Student: The target is a bacterial cold-shock protein: MSQVGSVGYDSESEEDEDDDREQGTVKWFNSSKGFGFLTMENGDDVFVHYRAIRGRGRRFLVEGQLVRFYVTEGEKGKQAENVSIIRG

The starting minibinder is: DMTEEERDIFADHVLEMVKEPKYKPIIQEFMKSGDDSLKGFYEFLKERNLLPFFPAFAAFLEKLINQ

Computed backbone of the complex, before any changes:
Amino acid sequence: MSQVGSVGYDSESEEDEDDDREQGTVKWFNSSKGFGFLTMENGDDVFVHYRAIRGRGRRFLVEGQLVRFYVTEGEKGKQAENVSIIRG
Amino acid sequence: DMTEEERDIFADHVLEMVKEPKYKPIIQEFMKSGDDSLKGFYEFLKERNLLPFFPAFAAFLEKLINQ
């Protein structure tokens, strides 16, 4: 059945051509300490610092939020970068 | 209340700890709890005999707790 994932009434993107970041969920975030963990698509948890959260004013996440992010590898291990909350 | 710099340092120490897989779930359990105090976290690490393995982190926490 031709389906309307491309209909114009839903701004939620099913096409990731503009955003090649990984999608995951916020496992937990401690706002007073400014960090938490995201669950990656493969099931692993990745550290996220509040400075990696994109946007102004709100540098915190809430458990269960859907997010997009890059995973980077450093001396201290994997970290999430360019973290955005997905509106849905 | 930690300054922004102190929070960055704290997070960096935690990131170093959780490189070791056995510490990741332990630290996550504490950080998800309602106890957000530095003293509570220090005692948590002490109870588990972790302080000797992370002497820089222990010193950092002691400085903040003792003012």

Tutor: All structures and outcomes here are computed predictions, untested by experiment.

Student: Binder Met2, in a loop, rests against target Lys33. Does Met2Ile make the association less stable?

Tutor: No, predicted stability is about the same, so the parent sequence stays. Isoleucine has no lasting target contact, which suggests that this packing is dispensable or offset by small shifts elsewhere.

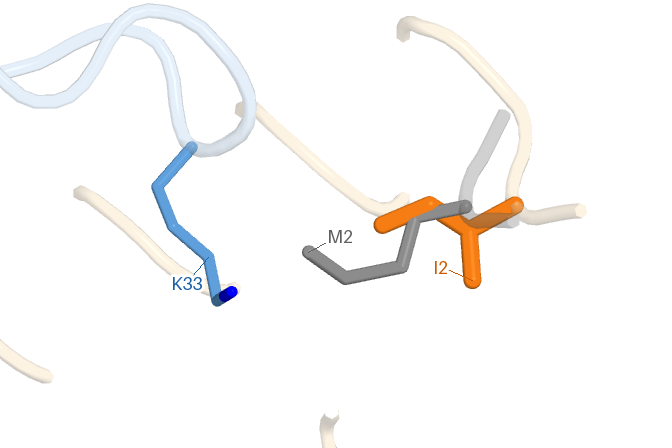
Met2Ile near target Lys33, with the old side chain gray, the new one orange and target residues blue. Here and below, any dashes link polar atoms that lie close in one sampled model; the description keeps to bonds found in a majority of the models.

Student: Arg7, in the binder's first helix, also lies against target Lys33. Is Arg7Lys a stronger binder, a weaker one, or no change?

Tutor: No change is predicted, and arginine stays. Lysine keeps the contact, probably because it is similarly long, flexible and positive.

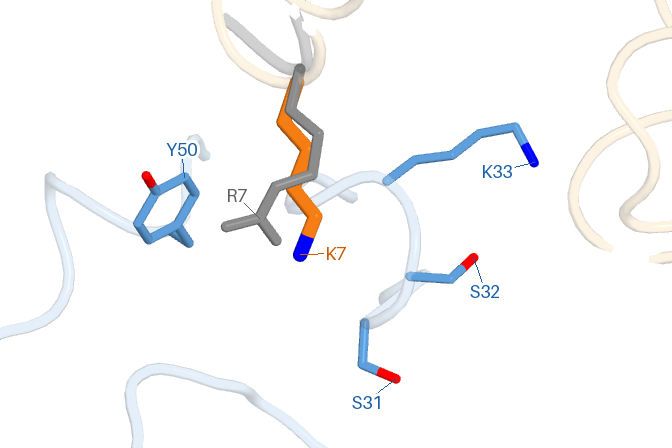
Arg7Lys with target Ser31, Ser32, Lys33 and Tyr50.

Student: Phe10, on the same helix, packs against target Lys33 and Phe35. How does Phe10Met alter the interaction?

Tutor: The modelled interaction is diminished. Methionine only grazes Phe35 and loses Lys33, so a flexible chain seems a poor replacement for the ring's broad surface.

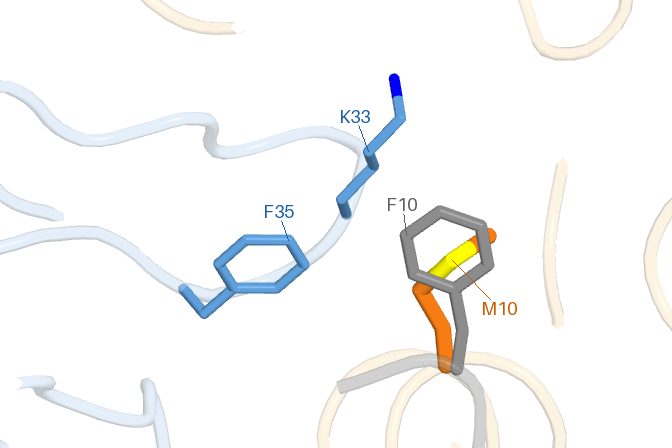
Phe10Met with target Lys33 and Phe35.

Student: Lys24, in the binder's second helix, contacts target Phe37 and hydrogen-bonds to the Asp45 backbone. Does Lys24Phe destabilize the association?

Tutor: Yes, it is predicted to be less stable. Phenylalanine touches both residues but cannot donate that hydrogen bond, and some other contacts with target Phe37 and Lys33 disappear. Either loss could contribute.

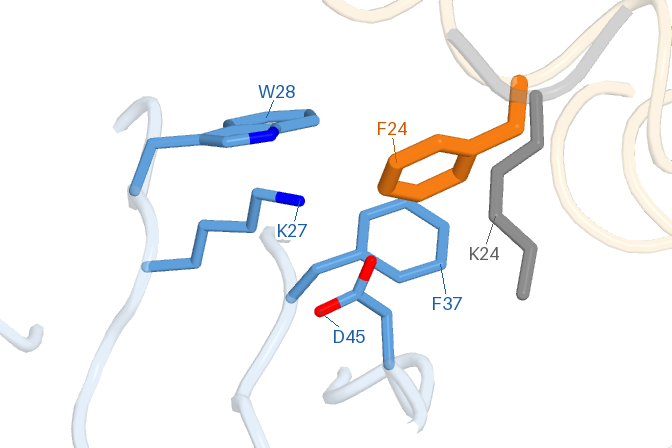
Lys24Phe with target Lys27, Trp28, Phe37 and Asp45.

Student: Binder Gln28, a turn further on, hydrogen-bonds to target Trp28 and Asp45 and packs against Trp28 and Phe37. Is Gln28Tyr stronger, weaker or unchanged?

Tutor: Weaker, by prediction. Tyrosine keeps the packing and the Asp45 bond and adds contact with target Lys27, but loses the bond to Trp28. Extra bulk apparently cannot replace an amide that bonds to two partners.

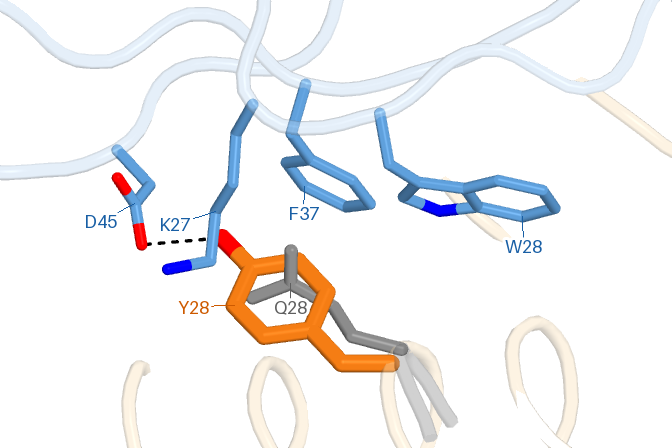
Gln28Tyr with target Lys27, Trp28, Phe37 and Asp45.

Student: Lys19, in the binder's first helix, touches target Lys76 and hydrogen-bonds to the Glu75 backbone. What does Lys19Gln do to the interaction?

Tutor: The predicted interaction is enhanced, and this variant becomes the parent sequence. Glutamine settles against target Gly77 and Lys78 and bonds to the Lys78 backbone. A neutral amide may suit this lysine-rich stretch by hydrogen-bonding without bringing in another charge.

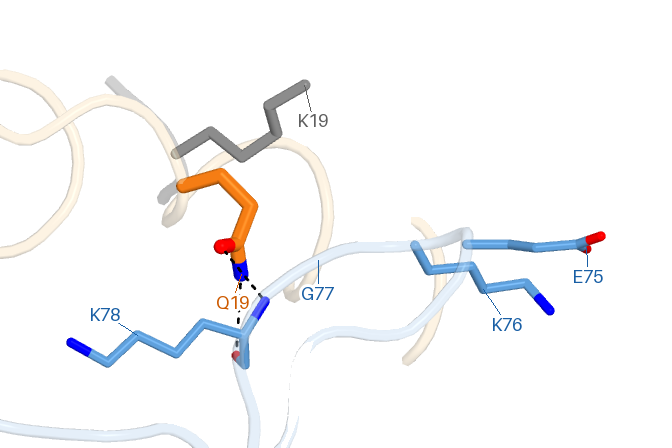
Lys19Gln with target Glu75, Lys76, Gly77 and Lys78.

Student: Binder Ala11, midway along that helix, sits against target Phe35. Does Ala11Trp make the association less stable?

Tutor: Yes, far less stable in the prediction. Tryptophan reaches target Phe47 and hydrogen-bonds to His49, but binder Glu4 and Asp8 lose their bonds to target Tyr50 and His49, respectively. The large ring probably disturbs a close fit.

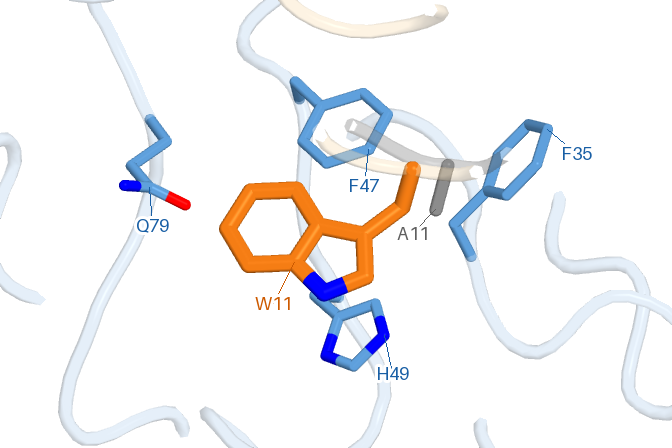
Ala11Trp with target Phe35, Phe47, His49 and Gln79.

Student: Asp1, in the binder's opening loop, has no persistent target contact. Is Asp1Ser stronger, weaker or unchanged?

Tutor: It is a stronger predicted binder, so Ser1 joins Gln19 in the parent sequence. Serine makes no lasting contact either, so the contacts do not explain the gain.

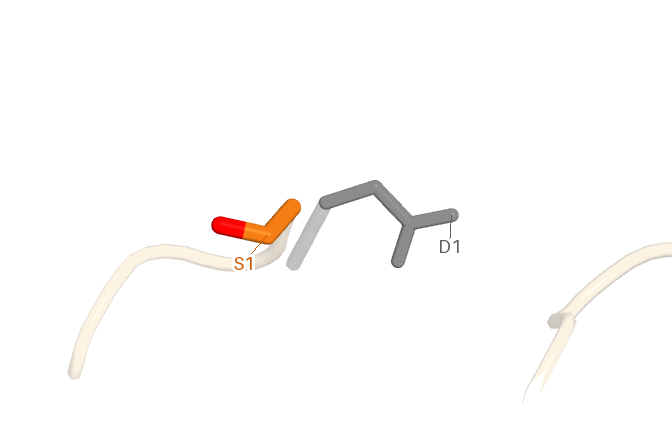
Asp1Ser, with no target residue close enough to draw.

Student: In this new parent sequence, Phe10 still lies against target Lys33 and Phe35. How does Phe10Met affect the interaction here?

Tutor: The computed interaction is again diminished. Methionine merely brushes Phe35, reinforcing the idea that the ring's packing matters.

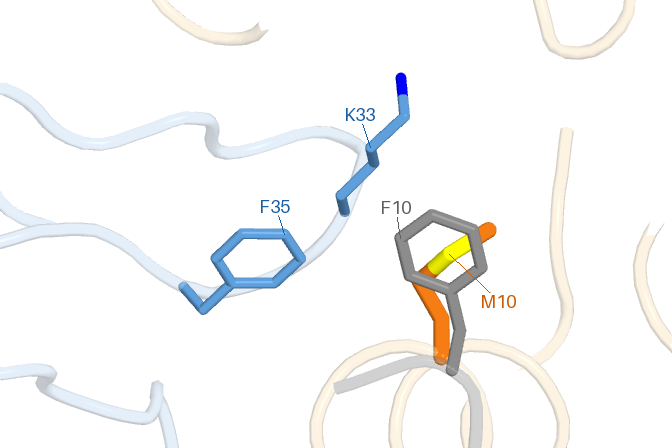
Phe10Met beside target Lys33 and Phe35.

Student: Asp36, in a binder loop, hydrogen-bonds to target Asn30 and Ser32, and makes a backbone hydrogen bond and a salt bridge with Lys33. Does Asp36Asn destabilize the association?

Tutor: No, modelled stability is about the same, and aspartate stays. Asparagine retains only the Asn30 bond and the backbone bond to Lys33, so the charge appears unnecessary.

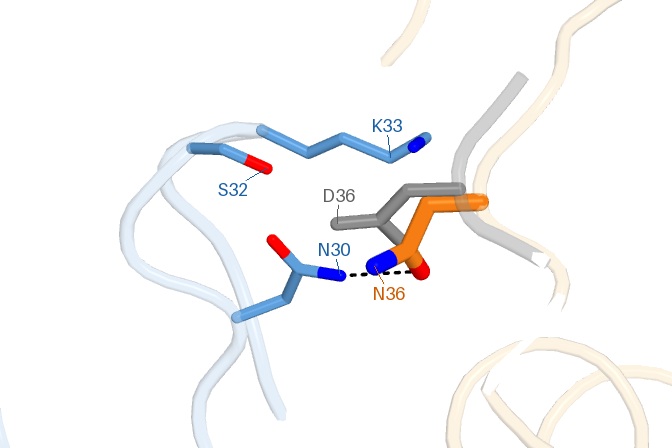
Asp36Asn with target Asn30, Ser32 and Lys33.

Student: Binder Gln19 contacts target Gly77 and Lys78, bonding to the latter's backbone. Is Gln19Asp stronger, weaker or unchanged?

Tutor: Weaker binding is predicted. The shorter aspartate keeps Gly77 and the backbone bond, but loses the Lys78 packing and sits near target Glu73, which probably repels it. Neutral glutamine thus fares better than both charged residues tried.

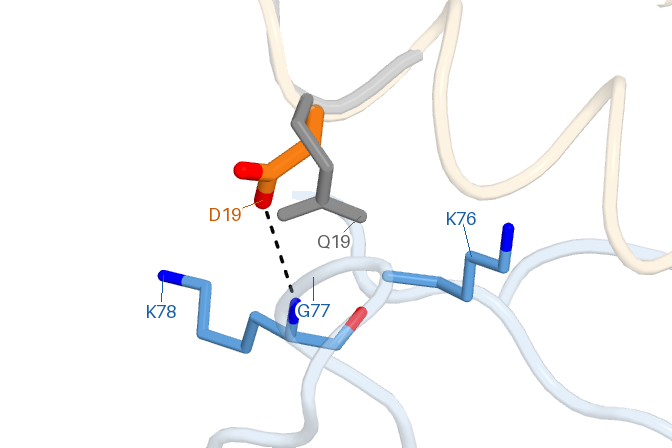
Gln19Asp with target Lys76, Gly77 and Lys78.

Student: Asp12, in the binder's first helix, packs against target Lys76 and forms a salt bridge with it. How does Asp12Gln alter the interaction?

Tutor: It leaves the predicted interaction essentially unaltered and is not kept. Glutamine preserves the packing without the salt bridge, perhaps because water competes for these charges and their pairing adds little.

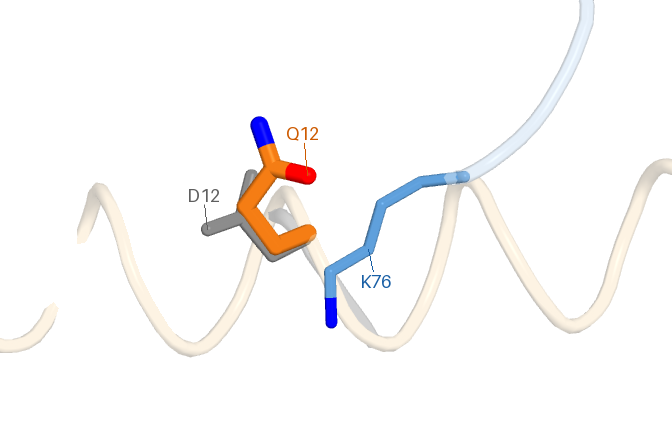
Asp12Gln with target Lys76.

Student: Binder Arg7 now hydrogen-bonds to the backbone of target Ser32. Does Arg7Phe make the association less stable?

Tutor: Yes, computed stability falls. Phenylalanine leans on target Lys33 but cannot make that bond. Binder Asp8 also loses its bond to target His49, and binder Asp36 its salt bridge. Given lysine's earlier result, a flexible, polar side chain seems preferred.

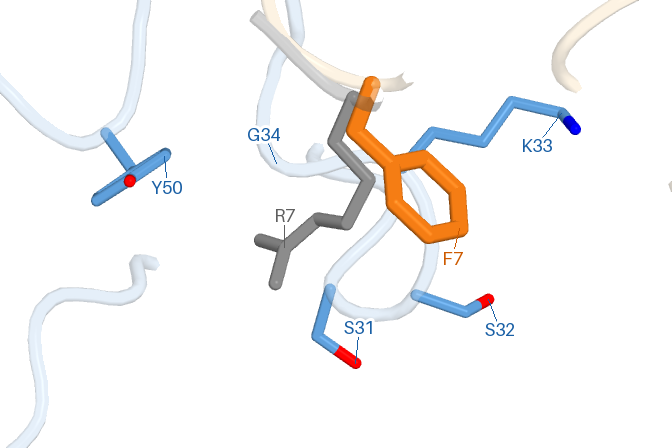
Arg7Phe with target Ser32, Lys33 and Tyr50.

Student: Back at binder Asp12, which pairs with target Lys76, is Asp12Glu stronger, weaker or unchanged?

Tutor: No change is expected, so the parent sequence stands. Glutamate hardly touches Lys76 despite keeping the charge, further suggesting that this salt bridge matters little.

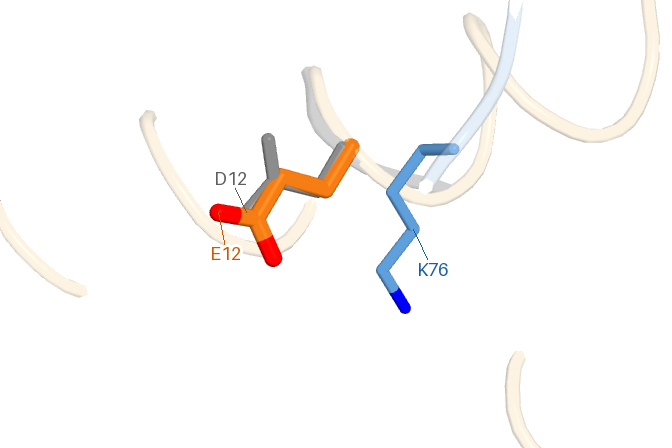
Asp12Glu with target Lys76.

Student: Lys32, in the binder's second helix, lies against target Trp28. How does the Lys32Tyr substitution change the interaction?

Tutor: The modelled interaction is diminished. Tyrosine keeps that contact and adds a hydrogen bond to target Glu63, so the contacts leave the decline unexplained.

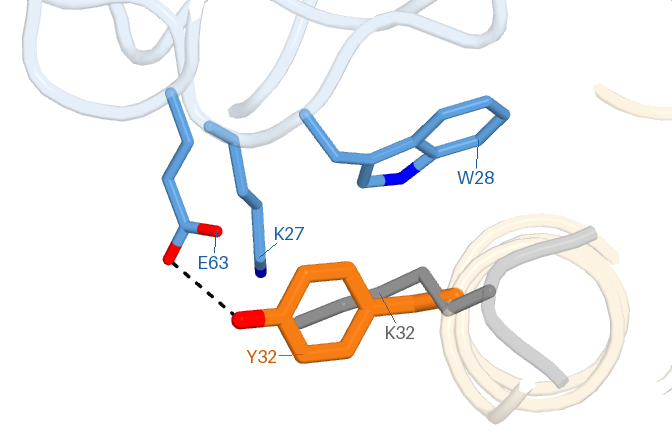
Lys32Tyr with target Lys27, Trp28 and Glu63.

Student: Binder Ala11 still rests on target Phe35. Does Ala11Phe destabilize the association?

Tutor: Yes, predicted stability drops sharply. Phenylalanine contacts target Phe35 and His49, but binder Asp8 loses its His49 bond and binder Phe10 leaves target Lys33. As with tryptophan, there seems to be too little room for a ring.

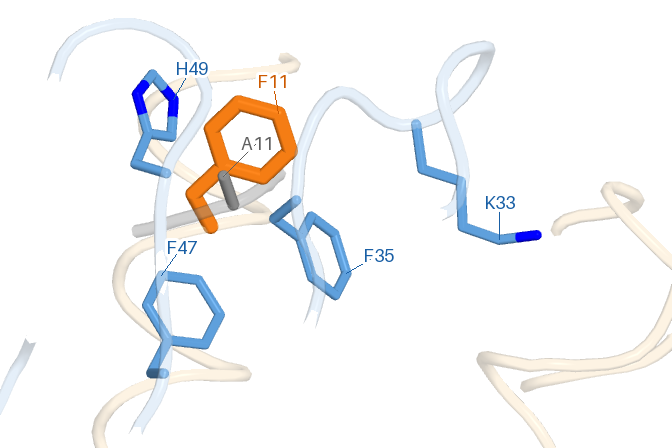
Ala11Phe with target Lys33, Phe35, Phe47 and His49.

Student: Binder Gln28 still bonds to target Trp28 and Asp45 and touches Phe37. Is Gln28Trp stronger, weaker or unchanged?

Tutor: It is a weaker predicted binder. The new ring meets target Lys27, Phe37 and Asp45 but makes neither hydrogen bond, and binder Lys32 loses contact with target Trp28. Both aromatic substitutions point to the value of glutamine's paired bonds.

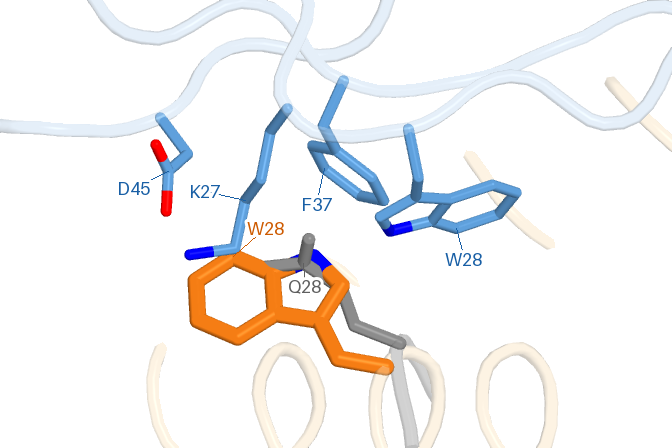
Gln28Trp with target Lys27, Trp28, Phe37 and Asp45.

Student: Which sequence is best overall?

Tutor: The one carrying Asp1Ser and Lys19Gln, predicted to be far better than the start: SMTEEERDIFADHVLEMVQEPKYKPIIQEFMKSGDDSLKGFYEFLKERNLLPFFPAFAAFLEKLINQ

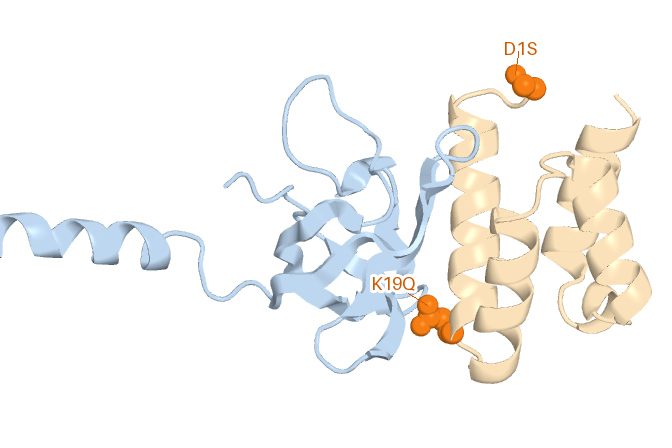
The final complex, with the target pale blue, the binder pale orange, and the Ser1 and Gln19 side chains as orange spheres.

Student: What does this target want from a binder?

Tutor: The predictions favor close packing over the target's aromatic Trp28, Phe35, Phe37 and Phe47, with a ring at binder position 10 and a small side chain at 11. Binder Val14, Leu15, Val18 and Met31 also cover this surface, while Glu4 and Asp8 pair with target Arg51, though no variant tests those six.

Around that patch, they favor hydrogen-bonding binder side chains: glutamine at 19 and 28, lysine at 24, and arginine or lysine at 7. Serine at 1 and lysine at 32 are preferred for unclear reasons. Position 2 tolerates isoleucine, and the charge at either 12 or 36 appears optional.

They disfavor methionine at 10, a charge at 19, aromatic replacements at 7, 24, 28 and 32, and above all a bulky ring at 11.